# Heavy and Light Chains on an Acidic Helical Surface: An Antibody Fv against Apoptosis Inhibitor 5

The target is apoptosis inhibitor 5 from *Striga asiatica*, in a sequence that may represent one domain of the protein. The binder is an antibody Fv, a heavy and a light variable domain, with each chain numbered sequentially from its first residue.

Target sequence: MAGSHASEAYLARLHASAFGKAVGSAQMIPKFFKHFPELSEQALDQHISLCEDEELGVLVQAIRGLPLFCKDTPEHLVKIVDILGQLLIAGDIVERDAVHKALTTLLRQDVKSKF

Starting design: VH: QVQLVQSGAEVKKPGSSVKVSCKASGGSFKHYLYSWVRQAPGQGLEWMGGIRKFYGTTNYAQKFQGRVTITADESTSTAYMELSSLRSEDTAVYYCARVRPLLKKGTMRVWGKGTTVTVSS VL: QSVLTQPPSVSAAPGQKVTISCSGSSSDIPNTSVSWYQQLPGTAPKLLIYDRGFHSSGIPDRFSGSKSGTSATLGITGLQTGDEADYYCGTRDKSNGDDGVFGGGTKLTVL

Every structure and every outcome below is computed by a prediction model; none is measured in a laboratory.

The starting design sits on a surface built mostly of helices and rich in acidic residues. The third heavy-chain loop, CDR-H3, supplies much of the contact. Heavy Leu102 and Leu103 lie against target residues that include Ile83, Gln86 and Leu87, while heavy Arg98, Arg100 and Lys105 form salt bridges with target Glu54, Glu95 and Asp45. Heavy His31 and Phe54 meet target Ile89. On the light chain, Tyr50 hydrogen-bonds to target Asp53, and Phe54 rests near Ser25 and Leu50. Each step below is compared with the template, the best design so far.

## Heavy Lys30Arg, His31Ser and Arg100Lys with Light Tyr50Asn

This first step makes four substitutions, three in the heavy chain and one in the light. The predicted result against the template is better, and all four are carried forward.

The binder shifts on the target. Heavy His31 gives up its hydrogen bond to the backbone of Ile89, and Ser31 only grazes Ala90. Arg30 comes near target Arg96, a like charge. Lys100 keeps the salt bridge with Glu95 and adds contact with Glu52. Light Asn50 exchanges the bond to Asp53 for one to Ser49. A plausible reading is that the new pose suits the loops better as a whole; no single substitution can be credited.

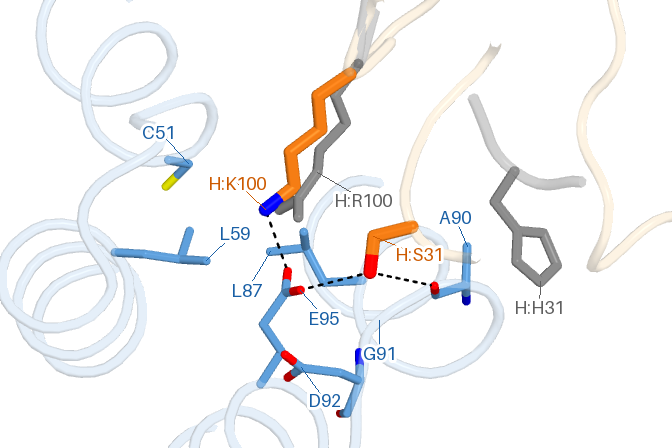
Heavy Arg100Lys and His31Ser near target Glu95, Ala90 and Gly91, with the old side chains in gray, the new ones in orange and the target's residues in blue. In every panel, a dashed line is a polar contact in that particular model; the description keeps to bonds found in a majority of the models.

## Heavy Leu103Ile with Light Phe54Trp

The binder with these two substitutions should bind the target less avidly than the template, according to the prediction. The template is unchanged.

Heavy Leu103 touches target Lys79, Asp82 and Ile83, and its backbone hydrogen-bonds to Gln86. Ile103 keeps Lys79 and Ile83 but loses Asp82 and the backbone bond. Light Phe54 lies on Asp45 and Gln46; Trp54 keeps Gln46 and spreads toward Leu14, His15 and Ser17. A new salt bridge from heavy Arg109 to Glu52 does not rescue the result. The larger indole may fit this patch poorly, though the two changes are not separated.

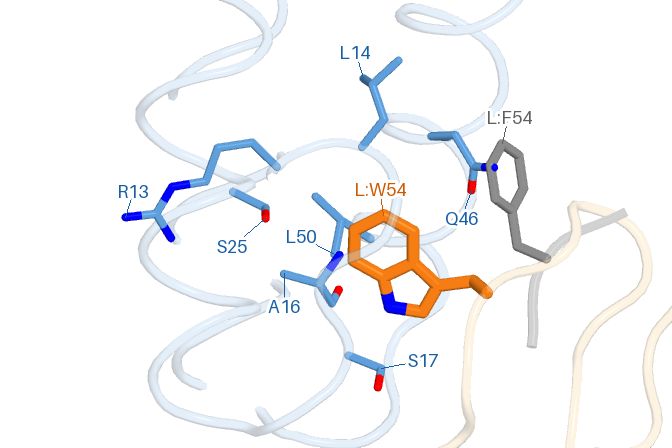
Light Phe54Trp beside target Leu14, Ser17 and Gln46.

## Heavy Leu103Ser with Light Arg52Asp

Together these substitutions yield a binder predicted to grip the target far less firmly than the template, which stays in place.

In the template, heavy Leu103 occupies the patch formed by Lys79, Asp82 and Ile83, while light Arg52 forms salt bridges with target Asp45 and Glu52 and lies against Ile48 and Ser49. With both residues replaced, the model settles on no reliable placement, so new contacts cannot be read. The likely difficulty is polarity and charge: serine offers little hydrophobic surface, and aspartate brings a negative charge to an acidic neighborhood. Which matters more remains open.

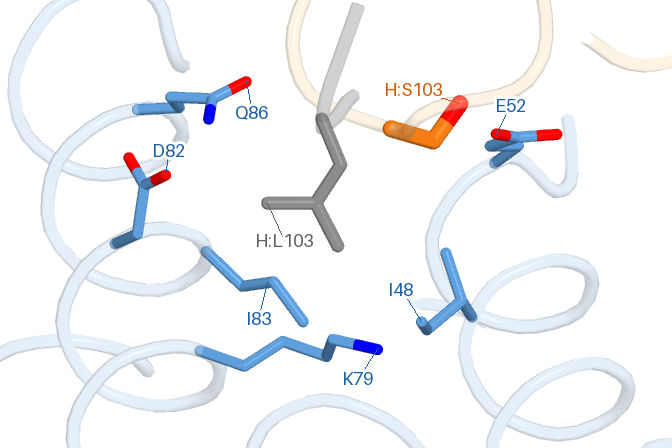
Heavy Leu103Ser, with the variant laid onto the earlier design's pose, near target Lys79, Asp82, Ile83 and Gln86.

## Heavy Arg30Lys with Heavy Tyr55Arg

The predicted result of this pair against the template is equivalent. Neither substitution is carried forward.

Heavy Arg30 stands near target Arg96, and Lys30 has no lasting contact. Heavy Tyr55 rests on Ile89, a contact that Arg55 does not replace. Elsewhere, heavy Arg109 gains a salt bridge with Glu52, and light Phe54 reaches His15. These gains may offset the lost tyrosine contact, which would suggest that position 55 is not a main support of this pose.

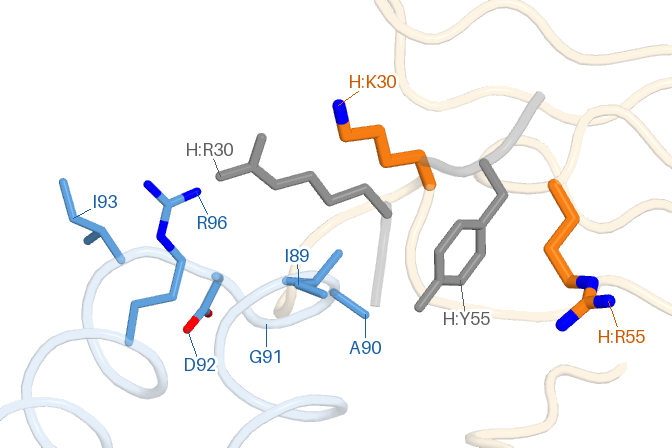
Heavy Arg30Lys and Tyr55Arg near target Ile89, Ala90 and Arg96.

## Heavy Tyr55Phe, Leu102Val and Leu103Pro with Light Ser56Leu

The binder with these four substitutions should bind the target far less avidly than the template, by prediction. The template is retained.

Before the change, heavy Leu102 covers target Ile48, Glu52, Gln86 and Leu87, and Leu103 covers its neighboring patch while its backbone bonds to Gln86. Tyr55 touches Ile89, and light Ser56 is only marginally in reach of Ala18. Afterward, no placement is dependable enough to describe. Proline lacks the backbone hydrogen-bond donor of an ordinary residue and stiffens the chain, so it is a reasonable suspect, but the other three changes cannot be cleared.

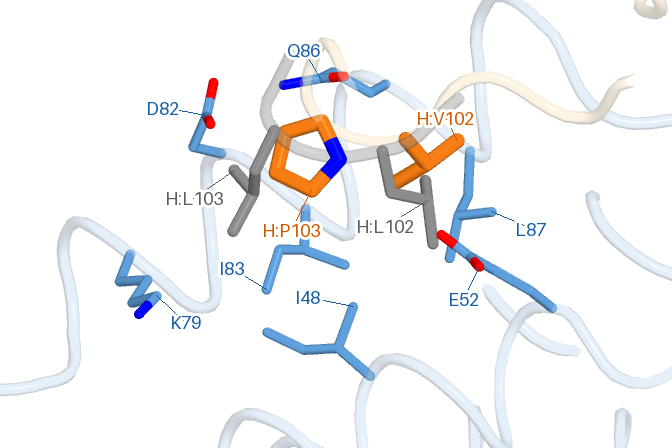
Heavy Leu102Val and Leu103Pro near target Ile48, Ile83, Gln86 and Leu87.

## Light Phe54Val with Light Ser56Ala

This pair yields a binder predicted to grip the target more firmly than the template. Both substitutions are carried forward.

Light Phe54 lies on target Asp45 and Gln46; Val54 keeps both and adds Ser49. Ala56 loses only the faint contact that Ser56 had with Ala18. Heavy Lys100 gains a hydrogen bond to the backbone of Cys51. Light Arg52 gives up its salt bridge with Asp45, though it still touches that residue and keeps its salt bridge with Glu52. Valine's smaller size may let the light chain settle more closely here, an inference that credits position 54 only tentatively.

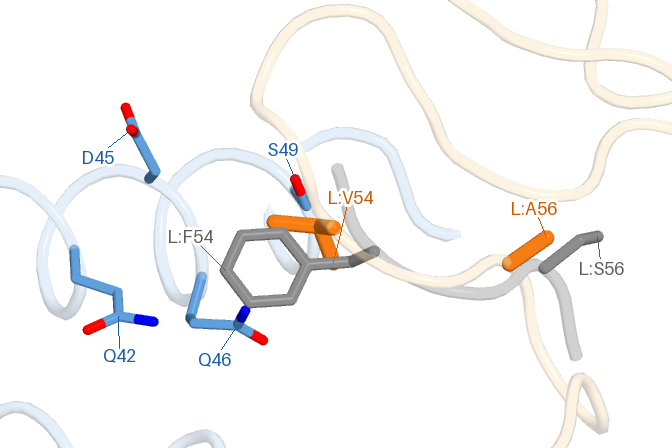
Light Phe54Val and Ser56Ala near target Asp45, Gln46 and Ser49.

## Heavy Ser31Thr, Arg98Ser, Leu103Tyr and Val110Ile

The predicted result of these four heavy-chain substitutions against the template is far worse. None is kept.

Thr31 gains hydrogen bonds to the backbone of target Ile89 and Ala90, and Ile110 keeps the contact Val110 has with Glu54. The losses lie elsewhere. Arg98 has a salt bridge with Glu54, and Ser98 has no lasting contact. Tyr103 still meets Lys79 and Ile83 but loses Asp82 and the backbone bond to Gln86. Removing a positive charge that faces an acidic residue probably contributes, alongside the change at 103.

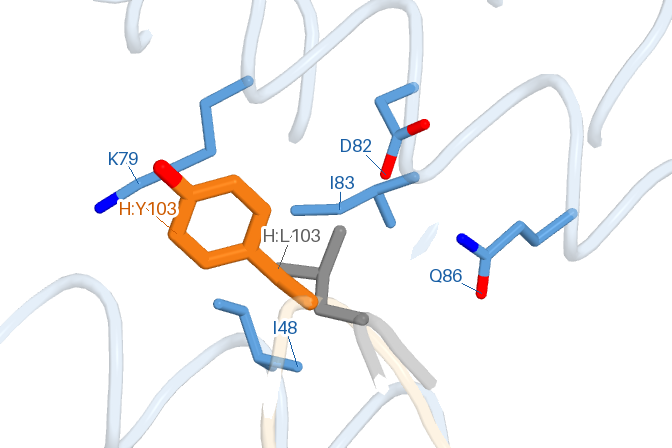
Heavy Leu103Tyr near target Lys79, Asp82, Ile83 and Gln86.

## Heavy Ser31Ile, Lys100His and Leu102Tyr with Light Arg52Tyr

The binder with these substitutions should bind the target far less avidly than the template, the model predicts. The template stands.

Heavy Lys100 forms a salt bridge with target Glu95 and bonds to the backbone of Cys51. Heavy Leu102 lies on Cys51, Glu52, Gln86 and Leu87, and light Arg52 pairs with Glu52. Ser31 has only passing contact around Ala90. With all four replaced, the predicted placement is too uncertain to interpret. Two basic side chains give way to histidine, usually mostly neutral, and to neutral tyrosine, so weaker charge pairing is a plausible cause. The substitutions are not isolated.

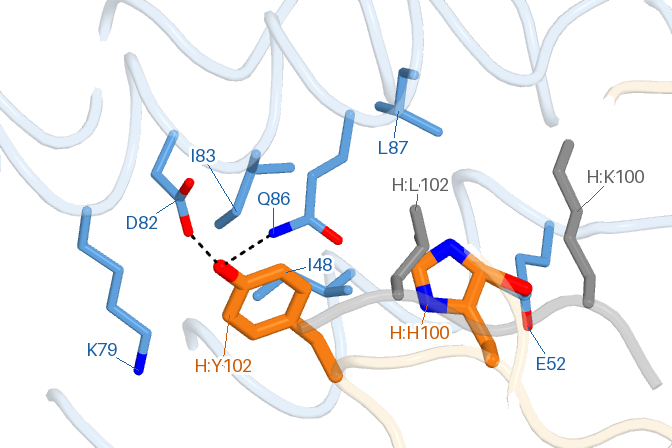
Heavy Leu102Tyr and Lys100His near target Glu52, Ile83, Gln86 and Leu87.

## Heavy Leu103Phe with Light Ala56Thr

This combination yields a binder predicted to grip the target less firmly than the template, which is left as it was.

Heavy Phe103 retains contact with all three of Leu103's neighbors, target Lys79, Asp82 and Ile83, but its backbone no longer hydrogen-bonds to Gln86. Light position 56 has no lasting contact with either residue. The bulkier aromatic ring may therefore disturb how the loop sits, although a contribution from Thr56 cannot be excluded.

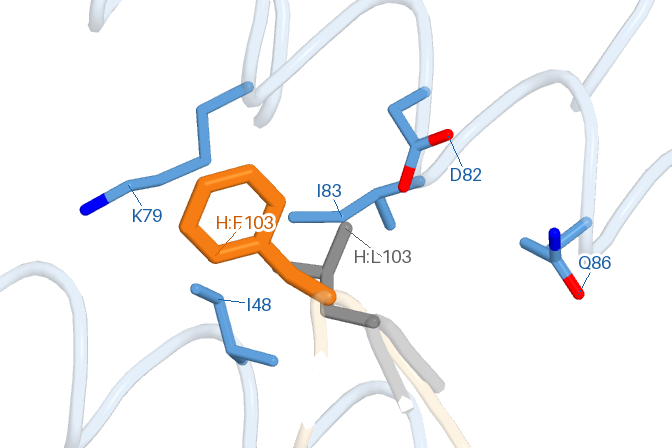
Heavy Leu103Phe near target Lys79, Asp82, Ile83 and Gln86.

## Heavy Ser28Ala and Tyr55Phe with Light Asn50Asp and Val54Ser

The predicted result of this step against the template is worse, and no substitution is carried forward.

Heavy Ala28 stays against target Asp92 and gains a backbone hydrogen bond to it. Phe55 loses the slight contact Tyr55 has with Ile89 and Ala90. Light Asp50 keeps the bond to Ser49. Light Val54 touches Asp45, Gln46 and Ser49, whereas Ser54 hydrogen-bonds to the latter two. Giving up valine's hydrophobic surface may cost more than the new polar bonds return, but the contacts do not settle which change is responsible.

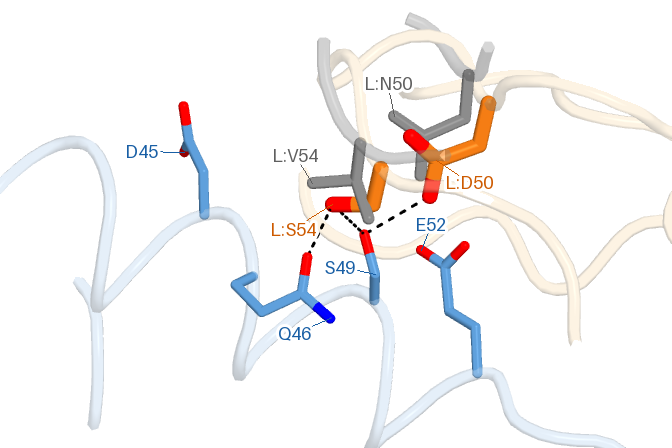
Light Val54Ser and Asn50Asp near target Asp45, Gln46 and Ser49.

## Heavy Ser28Arg with Light Ser57Arg

The binder with these two arginines should bind the target more avidly than the template, by prediction. Both are carried forward.

Heavy Ser28 touches target Asp92. Arg28 keeps that contact and adds a salt bridge with Glu54 and a hydrogen bond to its backbone. Light Ser57 has no lasting contact, while Arg57 forms salt bridges with Asp53 and Glu55. Heavy Ser31 also gains contact with Gly91 and a hydrogen bond to Asp92, while Lys100 loses its bond to the backbone of Cys51. Opposite charges plausibly explain the gain, shared between the two positions.

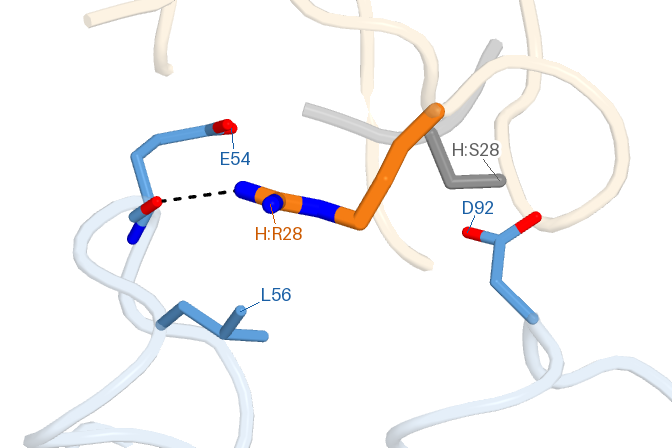
Heavy Ser28Arg near target Glu54, Leu56 and Asp92.

## Heavy Arg28Ser, Val99Tyr and Lys100Arg with Light Arg57Ser

These substitutions yield a binder predicted to grip the target less firmly than the template. The template keeps both its new arginines.

Heavy Ser28 touches Gly91 and Asp92 but loses the pairing with Glu54. Light Ser57 loses Asp53 and Glu55. Heavy Ser31 no longer meets Gly91 or Asp92. Arg100 preserves the salt bridge with Glu95 but not the contact with Glu52, and position 99 has no lasting contact before or after. The lost charge pairs are a likely reason, without excluding the changes at 99 and 100.

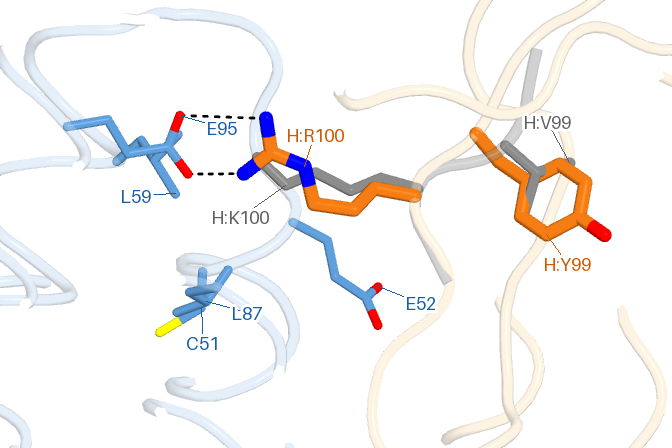
Heavy Lys100Arg and Val99Tyr near target Cys51, Glu52 and Glu95.

## Heavy Arg28Leu, Arg30Lys and Arg109Tyr with Light Arg52Val

The predicted result of this step against the template is far worse, and the template remains.

The pose shifts. Heavy Leu28 has only slight contact near Glu54, and Tyr109 loses Arg109's salt bridge with Glu52. Light Val52 touches Glu41 and Asp45 but cannot pair with Glu52 as Arg52 does. Heavy Lys30 gains a salt bridge with Glu95, and Lys100 bonds to the backbone of Ser49. Three arginines become uncharged residues against an acidic surface, which probably outweighs these gains.

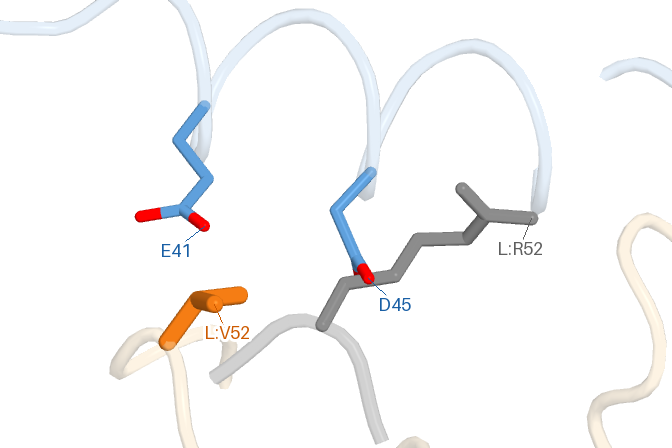
Light Arg52Val near target Glu41 and Asp45, with the old binder laid onto the new pose.

## Heavy Gly106Ala with Light Val54Phe

The binder with this pair should bind the target far less avidly than the template, according to the model. Neither substitution is kept.

Heavy position 106 has no lasting target contact before or after. Light Phe54 keeps Asp45 and Gln46 but loses Ser49. Heavy Leu103 gains Ile48 and loses Asp82, and light His55 reaches Ala18. These modest changes do not account for so large a fall. Alanine is less flexible than glycine and may alter the loop, but that remains a conjecture.

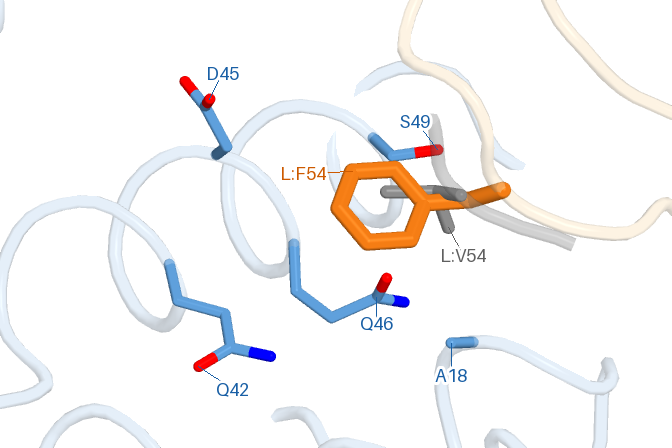
Light Val54Phe near target Asp45, Gln46 and Ser49.

## The Final Design

The overall best is the design with heavy Ser28Arg and light Ser57Arg added to the earlier accepted substitutions. It is predicted to bind far better than the starting design, with a confidently modelled interface.

Final design: VH: QVQLVQSGAEVKKPGSSVKVSCKASGGRFRSYLYSWVRQAPGQGLEWMGGIRKFYGTTNYAQKFQGRVTITADESTSTAYMELSSLRSEDTAVYYCARVKPLLKKGTMRVWGKGTTVTVSS VL: QSVLTQPPSVSAAPGQKVTISCSGSSSDIPNTSVSWYQQLPGTAPKLLINDRGVHARGIPDRFSGSKSGTSATLGITGLQTGDEADYYCGTRDKSNGDDGVFGGGTKLTVL

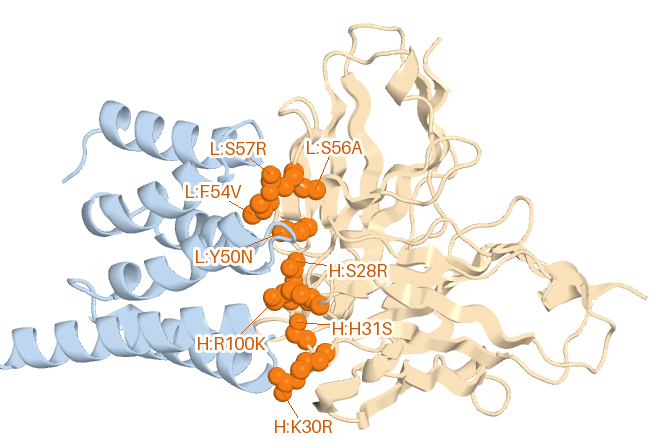
The whole final complex, with the target in pale blue, the binder in pale orange and the side chains that differ from the start shown as orange spheres.

## What This Target Wants from a Binder

The predictions favor a hydrophobic center surrounded by positive charge. At the center, heavy Leu102 and Leu103 meet target Ile48, Ile83, Gln86 and Leu87, together with Lys79 and Asp82. Isoleucine, serine, proline, tyrosine and phenylalanine at 103 all appear in weaker designs, as do valine and tyrosine at 102. Every one of those trials includes other changes, so the case for leucine is consistent rather than proven.

Around that center, the target's acidic residues favor basic partners: heavy Arg28 and Arg98 for Glu54, heavy Lys100 for Glu95, and heavy Arg109 and light Arg52 for Glu52. Light Arg57 serves Asp53 and Glu55. Designs that remove these charges are predicted to be weaker, though never through one isolated substitution. An acidic residue at light 52 looks especially unwise.

At light position 54, the predictions favor compact, hydrophobic valine over tryptophan, phenylalanine or serine, again with companion changes. Heavy position 55 seems more tolerant, since arginine there, alongside Lys30, leaves predicted binding about the same. Heavy Gly106 is best left alone until tested separately. The safest course the predictions suggest is to preserve the paired leucines, match the acidic rim with arginine or lysine, and avoid bulk where the light chain lies close.